# A nanobody against a DUF6259 domain-containing protein

The target is a DUF6259 domain-containing protein from Clostridium perfringens: LNQCYNFKRSGAIENTFDKIPYLYEKGKELGVNHMFIASWNRTGFDSFYPEYYPDMELGSAMEFRRGLEYIRENGGMSTLYINARIFDVKSDYHKALGEKMAIKTYNGENIFETYGPEKFTVNCPSDKLWREFLLDTAEFTVKAYGSDGIYLDQLASAEPMPCYN

The starting nanobody, numbered sequentially rather than by an antibody scheme, is: QVQLVESGGGLVQAGGSLRLSCAASGSFIFRGNKGWYRQAPGKQREVVATSLLTGSTVYADSVKGRFTISRDNDKNTVDLQMNNLKPEDTADYYCRAPILDPEPGVGFYWGQGTQVTVSS

Structure prediction before any mutation:
């Protein structure tokens, strides 16, 4: 069983990092000691993927780390959300990385998906560079902030697509 | 408090070379995703070169073959060698690098930037 929290969604702050101990203890009172944390990243849910670093409006990276350490020190575990499939066209990485990793149709065109106001290309799951970027992201995230797990969204649940790149 | 400091920018004639260097004050740059970005006036910031945990490097198409990113482990710097410079390379250049040292702090940090101007 998980306590599931969003922190920033559609530009709105729902929770800040300094509240992580409080939120954990409230769920622990109900017998749940695993916290699943989404929308902790740059500009929040469905925004600027794959830039997975703590959003500055939610608090500092050290506040985030302290929150996750609190969970572990108090008998719990944490898992952080990362999307394994979509790449925001606004990301600083898109021109150099996202275009190279994107699935191409038979005609050489990108596949786009829109979530809220944000437009994404869809990464080719077999692309070696994308897999290396995901590993880099996961390793840094676990080491820097101390989560016990990483959740890779859309890796197994999205419709398979042929990749012609 | 961690501060990334860029050096090596300046004015250079087209066809020339510059070497940019980025150092972390009081900490070490983690070997993960680290790199150089640039922003020209009126344009969006873009990744110029990045190096991943695995050692793989990625370059913007406009600089591939002319720029080389490297890590100097002794100096704890991330360097960008820029050769055959063109006026189109004129921009503010920024380092971004990951720090895992809890003191003074973990995170992905930006440098303050160094200006590169390439005259025709």
């Amino acid at each position: 069983l998980n306590q599931c929290y969003n922190f920033k969604r559609s530009g709105a702050i729902e929770n800040t990092f300094d509240k992580i101990p409080y939120l954990y203890e409230k769920g622990k009172e109900l017998g749940v000691n695993h916290m699943f944390i989404a929308s902790w990243n740059r500009t929040g849910f469905d925004s600027f993927y794959p830039e997975y670093y703590p959003d500055m409006e939610l608090g500092s990276a050290m506040e985030f780390r302290r929150g996750l350490e609190y969970i572990r020190e108090n008998g719990g575990m944490s898992t952080l959300y990362i999307n394994a499939r979509i790449f925001d066209v606004k990301s600083d990485y898109h021109k150099a990385l996202g275009e190279k990793m994107a699935i191409k149709t038979y005609n050489g065109e990108n596949i786009f998906e829109t979530y809220g106001p944000e437009k994404f290309t869809v990464n080719c799951p077999s692309d070696k560079l994308w897999r290396e970027f995901l590993l880099d992201t996961a390793e840094f995230t676990v080491k820097a902030y101390g989560s016990d797990g990483i959740y890779l969204d859309q890796l197994a649940s999205a419709e398979p697509m042929p990749c012609y790149n | 408090q961690v501060q990334l400091v860029e050096s090596g920018g300046g004015l250079v004639q087209a066809g020339g070379s510059l070497r940019l260097s980025c150092a972390a004050s009081g900490s070490f740059i983690f070997r993960g995703n680290k790199g150089w970005y640039r922003q020209a006036p009126g344009k969006q910031r873009e990744v110029v070169a990045t190096s991943l945990l695995t050692g793989s490097t990625v370059y913007a198409d406009s600089v591939k073959g002319r720029f080389t990113i490297s890590r100097d482990n002794d100096k704890n710097t991330v360097d960008l060698q820029m050769n055959n410079l063109k006026p189109e390379d004129t921009a503010d250049y920024y380092c971004r690098a990951p720090i895992l040292d809890p003191e003074p702090g973990v995170g992905f940090y930006w440098g303050q930037g160094t200006q590169v101007t390439v005259s025709s």

All structures and binding outcomes here were computed, and none were measured.

## The binding loops and the target's helices

The first variant carried P102T in CDR3, where the proline rested against the target's R65. Once P102T was introduced, the predicted interaction weakened greatly, so the starting design remained the template, the best design so far and the basis for the next variant. No reliable binding arrangement emerged. Proline restricts the backbone, and threonine may have loosened a loop that needed to hold its shape.

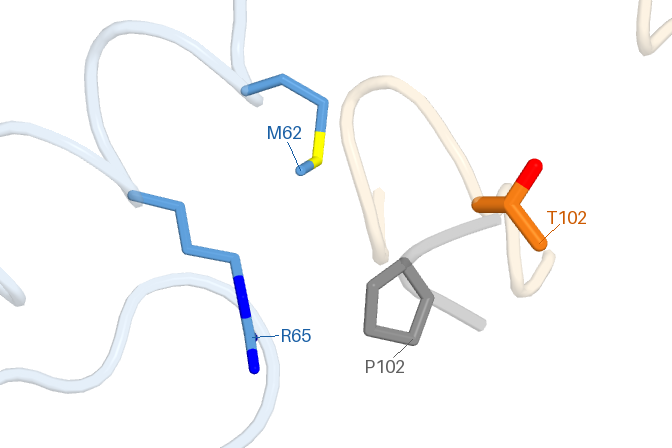
P102T is laid onto the template's pose near target M62 and R65, with the old side chain gray, the new one orange and target residues blue. Only one of the repeated predictions is pictured each time, with dashes for its possible hydrogen bonds; the description keeps to bonds found in a majority of the models.

L53Y changed a CDR2 leucine that touched the target's D136 and E139 and made a backbone hydrogen bond to D136. Carrying L53Y, the modelled complex appeared far less stable than the template, and the leucine was kept. The tyrosine lay against target L135 and D136 but lacked the backbone bond, and binder Y37 lost its hydrogen bond to target Y93. The rigid ring may have shifted the loop out of position.

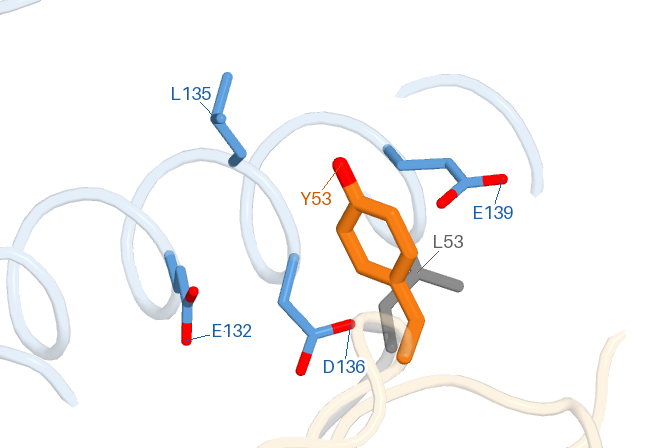
L53Y is shown with target E132, L135, D136 and E139.

F30N/Y59A replaced a CDR1 phenylalanine lying against target F140 and a CDR2 tyrosine with a backbone hydrogen bond to target K100. Taken together, these replacements appeared to disfavor predicted binding strongly, and they were dropped. The binder's placement became uncertain. Losing aromatic cover over F140 was a plausible cause, although the effect of Y59A could not be separated from it.

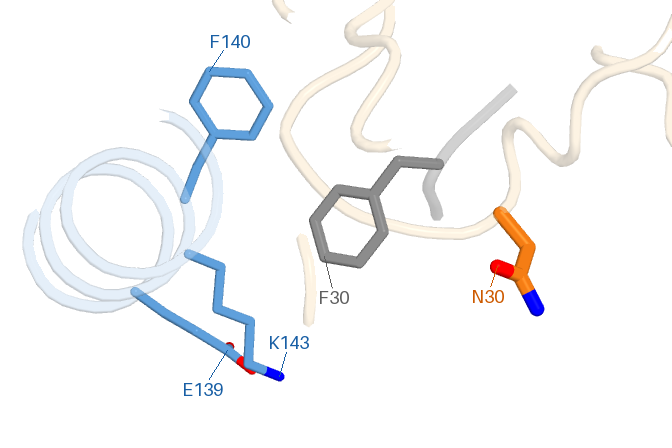
F30N is shown near target E139, F140 and K143.

N33R/L53R came next. In CDR1, N33 hydrogen-bonded to target Y93 and made a backbone bond to D136, which L53 also contacted along with E139. Once both arginines were introduced, the predicted interaction persisted essentially unaltered, and the template stayed the same.

R33 touched target Y93 and F133 and hydrogen-bonded to Y93 and T137. R53 kept the backbone bond to D136 and formed a salt bridge with E139. However, the framework's R45 and E46 lost their salt bridges to target D92 and K95, so gains and losses may have cancelled.

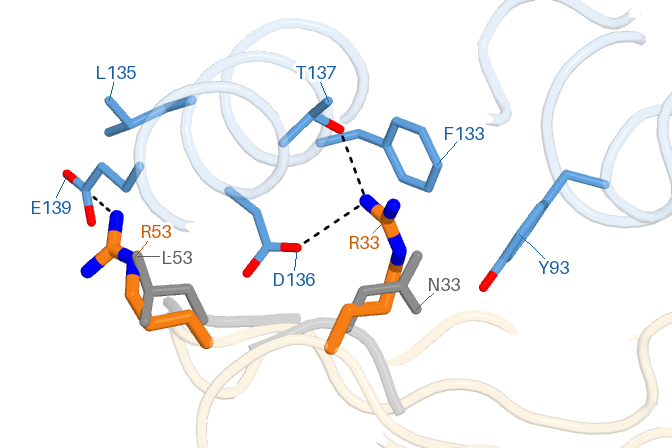
N33R/L53R is shown with target Y93, F133, D136, T137 and E139.

## Nonpolar patches and the acidic residues beside them

L100Y altered a CDR3 leucine nestled against the target's F140, K143 and A144. Carrying L100Y, the complex was predicted to be much less stable than the template, and the variant was set aside. It had no dependable pose. A compact, branched side chain probably suited this spot better than a long ring with a polar tip.

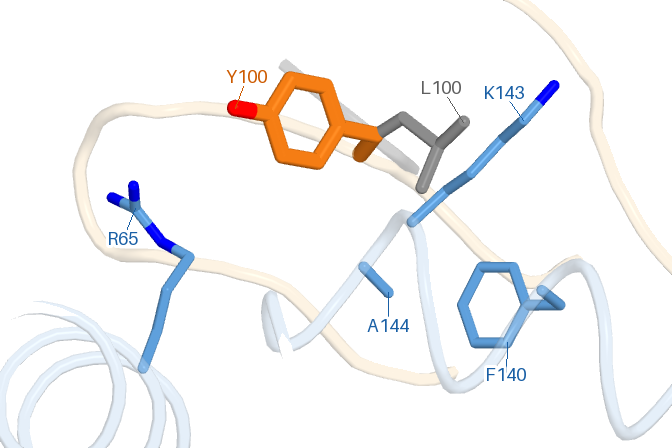
L100Y is shown among target R65, F140, K143 and A144.

L52R/T54S changed two CDR2 residues. L52 leaned on target E132 and F133, while T54 touched E132 and hydrogen-bonded to it. As a pair, the replacements appeared highly unfavorable to predicted binding and were not kept. No convincing complex was obtained. Although acidic residues were close by, arginine may have fitted poorly against F133, and serine lacked threonine's methyl group. Either change could have been responsible.

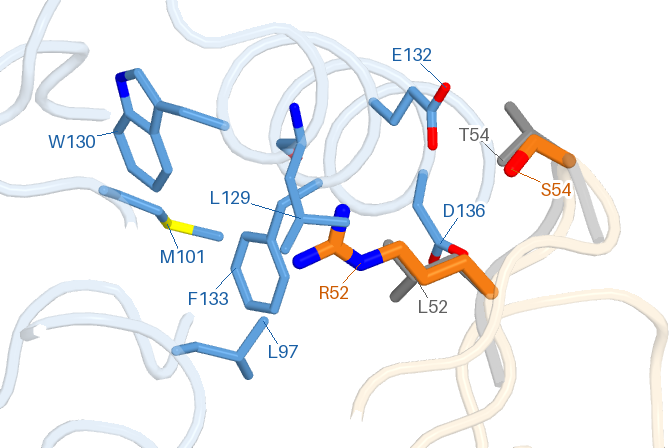
L52R/T54S is laid onto the template's pose near target L129, E132, F133 and D136.

G32K added a side chain in CDR1, where glycine only grazed target D136. Once G32K was introduced, the computed interaction weakened sharply, leaving the template unchanged. The model could not settle on a pose, so there were no contacts to explain the loss. A nearby acid was evidently not enough to make lysine a good choice.

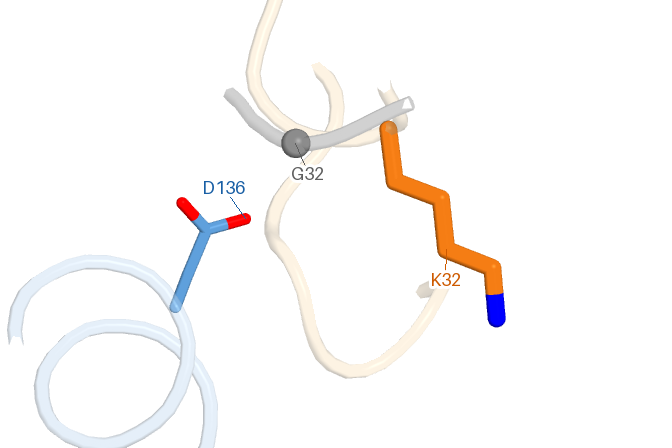
G32K is laid onto the template's pose beside target D136.

L53Q/L100S made two leucines polar: L53, which met target D136 and E139, and L100, which met F140, K143 and A144. Carrying both replacements, the modelled complex appeared far less stable than the template, and both leucines stayed. The docking was again unreliable. Serine would have covered much less of the nonpolar patch than L100 did, but glutamine may also have contributed.

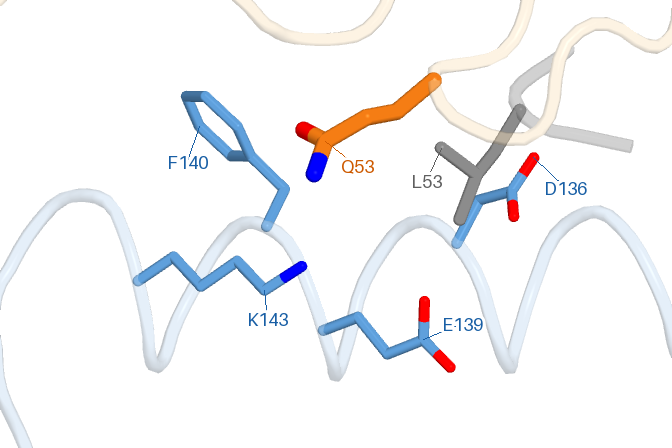
L53Q is shown near target D136, E139, F140 and K143.

## The far end of CDR3

F108V shrank a binder phenylalanine that lay against the target's Y53 and F140. Taken on its own, F108V appeared to disfavor predicted binding heavily, and it was discarded. No trustworthy pose remained. Valine is also hydrophobic, so the loss suggested that the reach and flat face of the ring mattered for spanning these aromatic residues.

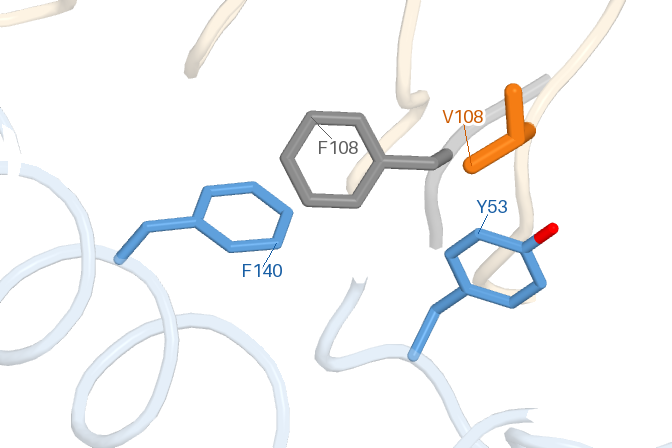
F108V is shown with target Y53 and F140.

V106Y enlarged a binder valine tucked among the target's M62, R65, A144 and Y145. Once V106Y was introduced, the predicted interaction became much weaker, and the starting design was still the template. The binder found no well-defined position. The valine was already closely surrounded, so tyrosine probably needed more room than the site offered.

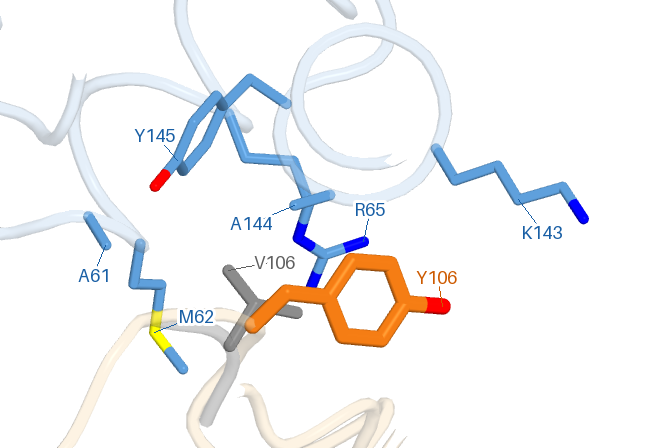
V106Y is shown among target M62, R65, A144 and Y145.

## CDR1 and CDR2 along the acidic helix

G32Y returned to the CDR1 glycine that made only glancing contact with target D136. Carrying G32Y, the modelled complex appeared more stable than the template, and this variant became the new template.

Y32 lay across target D136, E139 and F140 and hydrogen-bonded to E139. Meanwhile, binder F30 lost contact with F140 and binder L53 with E139, so the tyrosine partly took over their roles. Given the result with lysine, the benefit probably came from a broad ring fitting this surface rather than from simply adding a side chain.

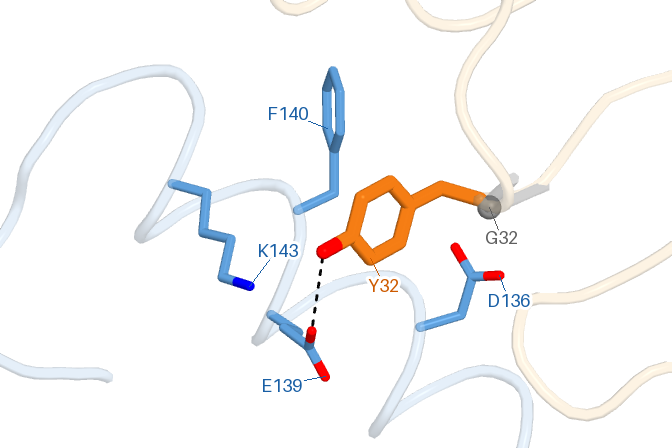
G32Y is shown with target D136, E139, F140 and K143.

Y32S/R96G removed that ring from target D136, E139 and F140, together with a CDR3 arginine resting on target Y53. Taken together, the replacements appeared very damaging to predicted binding, and the G32Y template was retained. The pose could no longer be assigned with confidence. Both changes stripped away contact surface, and glycine may also have loosened CDR3, so neither could be blamed alone.

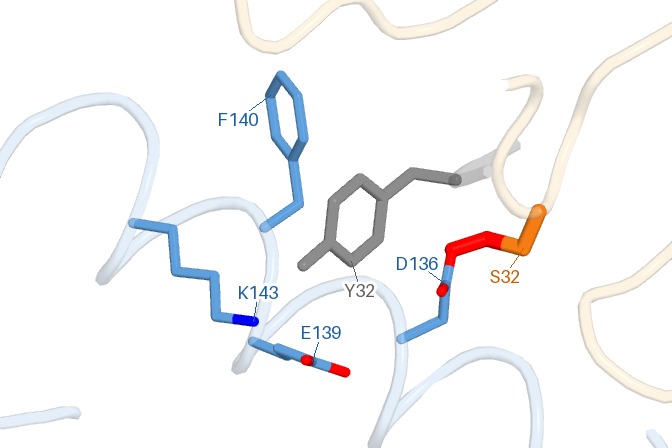
Y32S is shown near target D136, E139, F140 and K143.

N33R/P104E paired replacements in CDR1 and CDR3. In the template, N33 touched and hydrogen-bonded to target Y93 and made a backbone bond to D136, whereas P104 had no consistent target contact. Once N33R/P104E was introduced, the predicted interaction strengthened, and both replacements joined G32Y in the template.

R33 kept the backbone bond, added a salt bridge to target D136, hydrogen-bonded to T137 and lay against F133. Binder T50 now bonded to target Y93, while binder Y37 no longer did. E104, like the proline, made no lasting contact. The arginine's charge pairing offered an attractive explanation, but N33R was never tried alone and had brought no net gain alongside L53R. An indirect contribution from E104 remained possible.

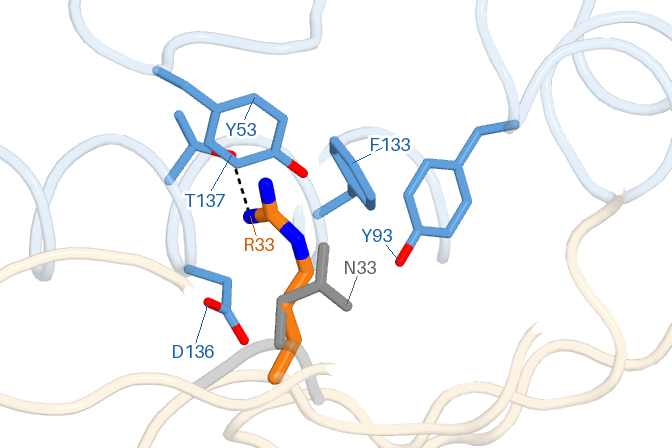
N33R is shown with target Y93, F133, D136 and T137.

S56N lengthened a CDR2 serine that hydrogen-bonded to target E132. Carrying S56N, the modelled complex appeared about as stable as the template, so the serine was retained. Asparagine preserved the bond and pressed against E132. Binder L53 and T54 gained backbone bonds to the same residue, and binder Y37 regained its bond to target Y93. These extra contacts brought no clear predicted benefit, perhaps because exposed polar groups bond nearly as well with water.

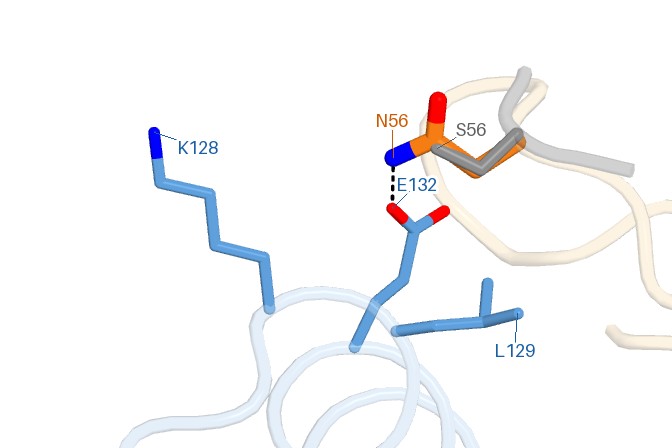
S56N is shown near target K128, L129 and E132.

Y32K/R33H changed neighboring CDR1 residues. Y32 covered target D136, E139 and F140, while R33 contacted F133, D136 and T137. In combination, the replacements appeared to disfavor predicted binding severely, and they were not adopted. No credible pose was found. Lysine had already fared poorly at position 32, and the shorter, mostly neutral histidine was unlikely to preserve the salt bridge to D136. Their separate effects were unknown.

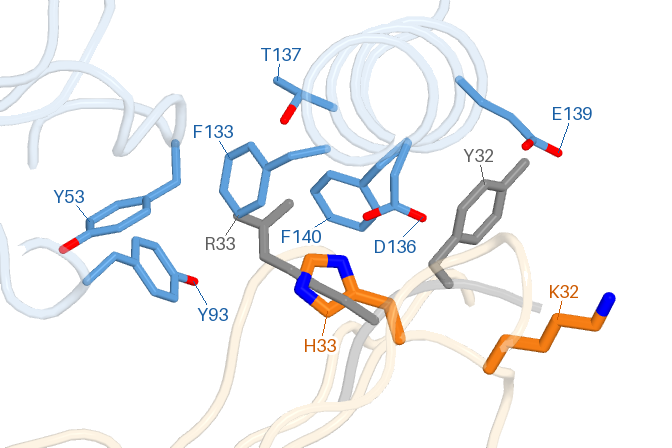
Y32K/R33H is shown with target F133, D136, T137, E139 and F140.

## The whole interface

The best design overall carried G32Y/N33R/P104E. It had a confidently modelled interface and was predicted to bind far better than the starting nanobody.

Its sequence was: QVQLVESGGGLVQAGGSLRLSCAASGSFIFRYRKGWYRQAPGKQREVVATSLLTGSTVYADSVKGRFTISRDNDKNTVDLQMNNLKPEDTADYYCRAPILDPEEGVGFYWGQGTQVTVSS

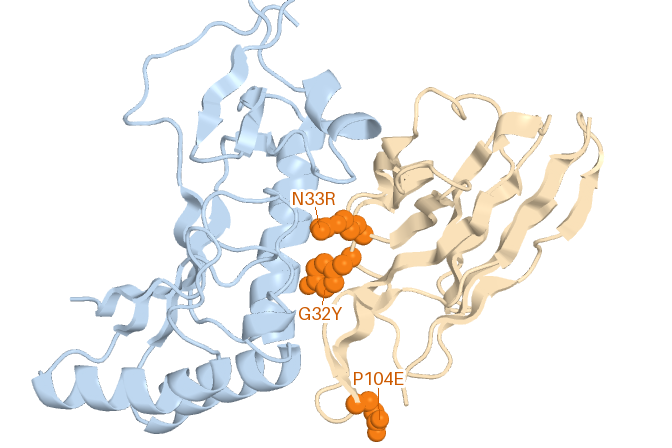
The final complex is shown with the target pale blue, the binder pale orange and the side chains that differ from the start as orange spheres.

The predictions favored a binder that combined polar bonds to the target's acidic E132, D136 and E139 with close cover of the neighboring F133 and F140. In CDR1, that meant tyrosine at 32 and arginines at 31 and 33, although R33 improved the design only in the company of E104. In CDR2, they favored keeping the leucines at 52 and 53, threonine at 54, and a small hydrogen-bonding residue, serine or asparagine, at 56.

In CDR3, they favored compact nonpolar side chains at 100 and 106, proline at 102, and a phenylalanine at 108 spanning target Y53 and F140. Binder R96 also rested on target Y53, but its removal was only tried in a pair. The framework's contacts with target D92, Y93 and K100 completed the interface without being tested directly.

The predictions argued against tyrosine at binder positions 53, 100 and 106, lysine at 32, and shrinking F108 or replacing P102 with threonine. On this target, they favored side chains that fitted the local shape, and neither added charge nor extra contacts guaranteed a gain.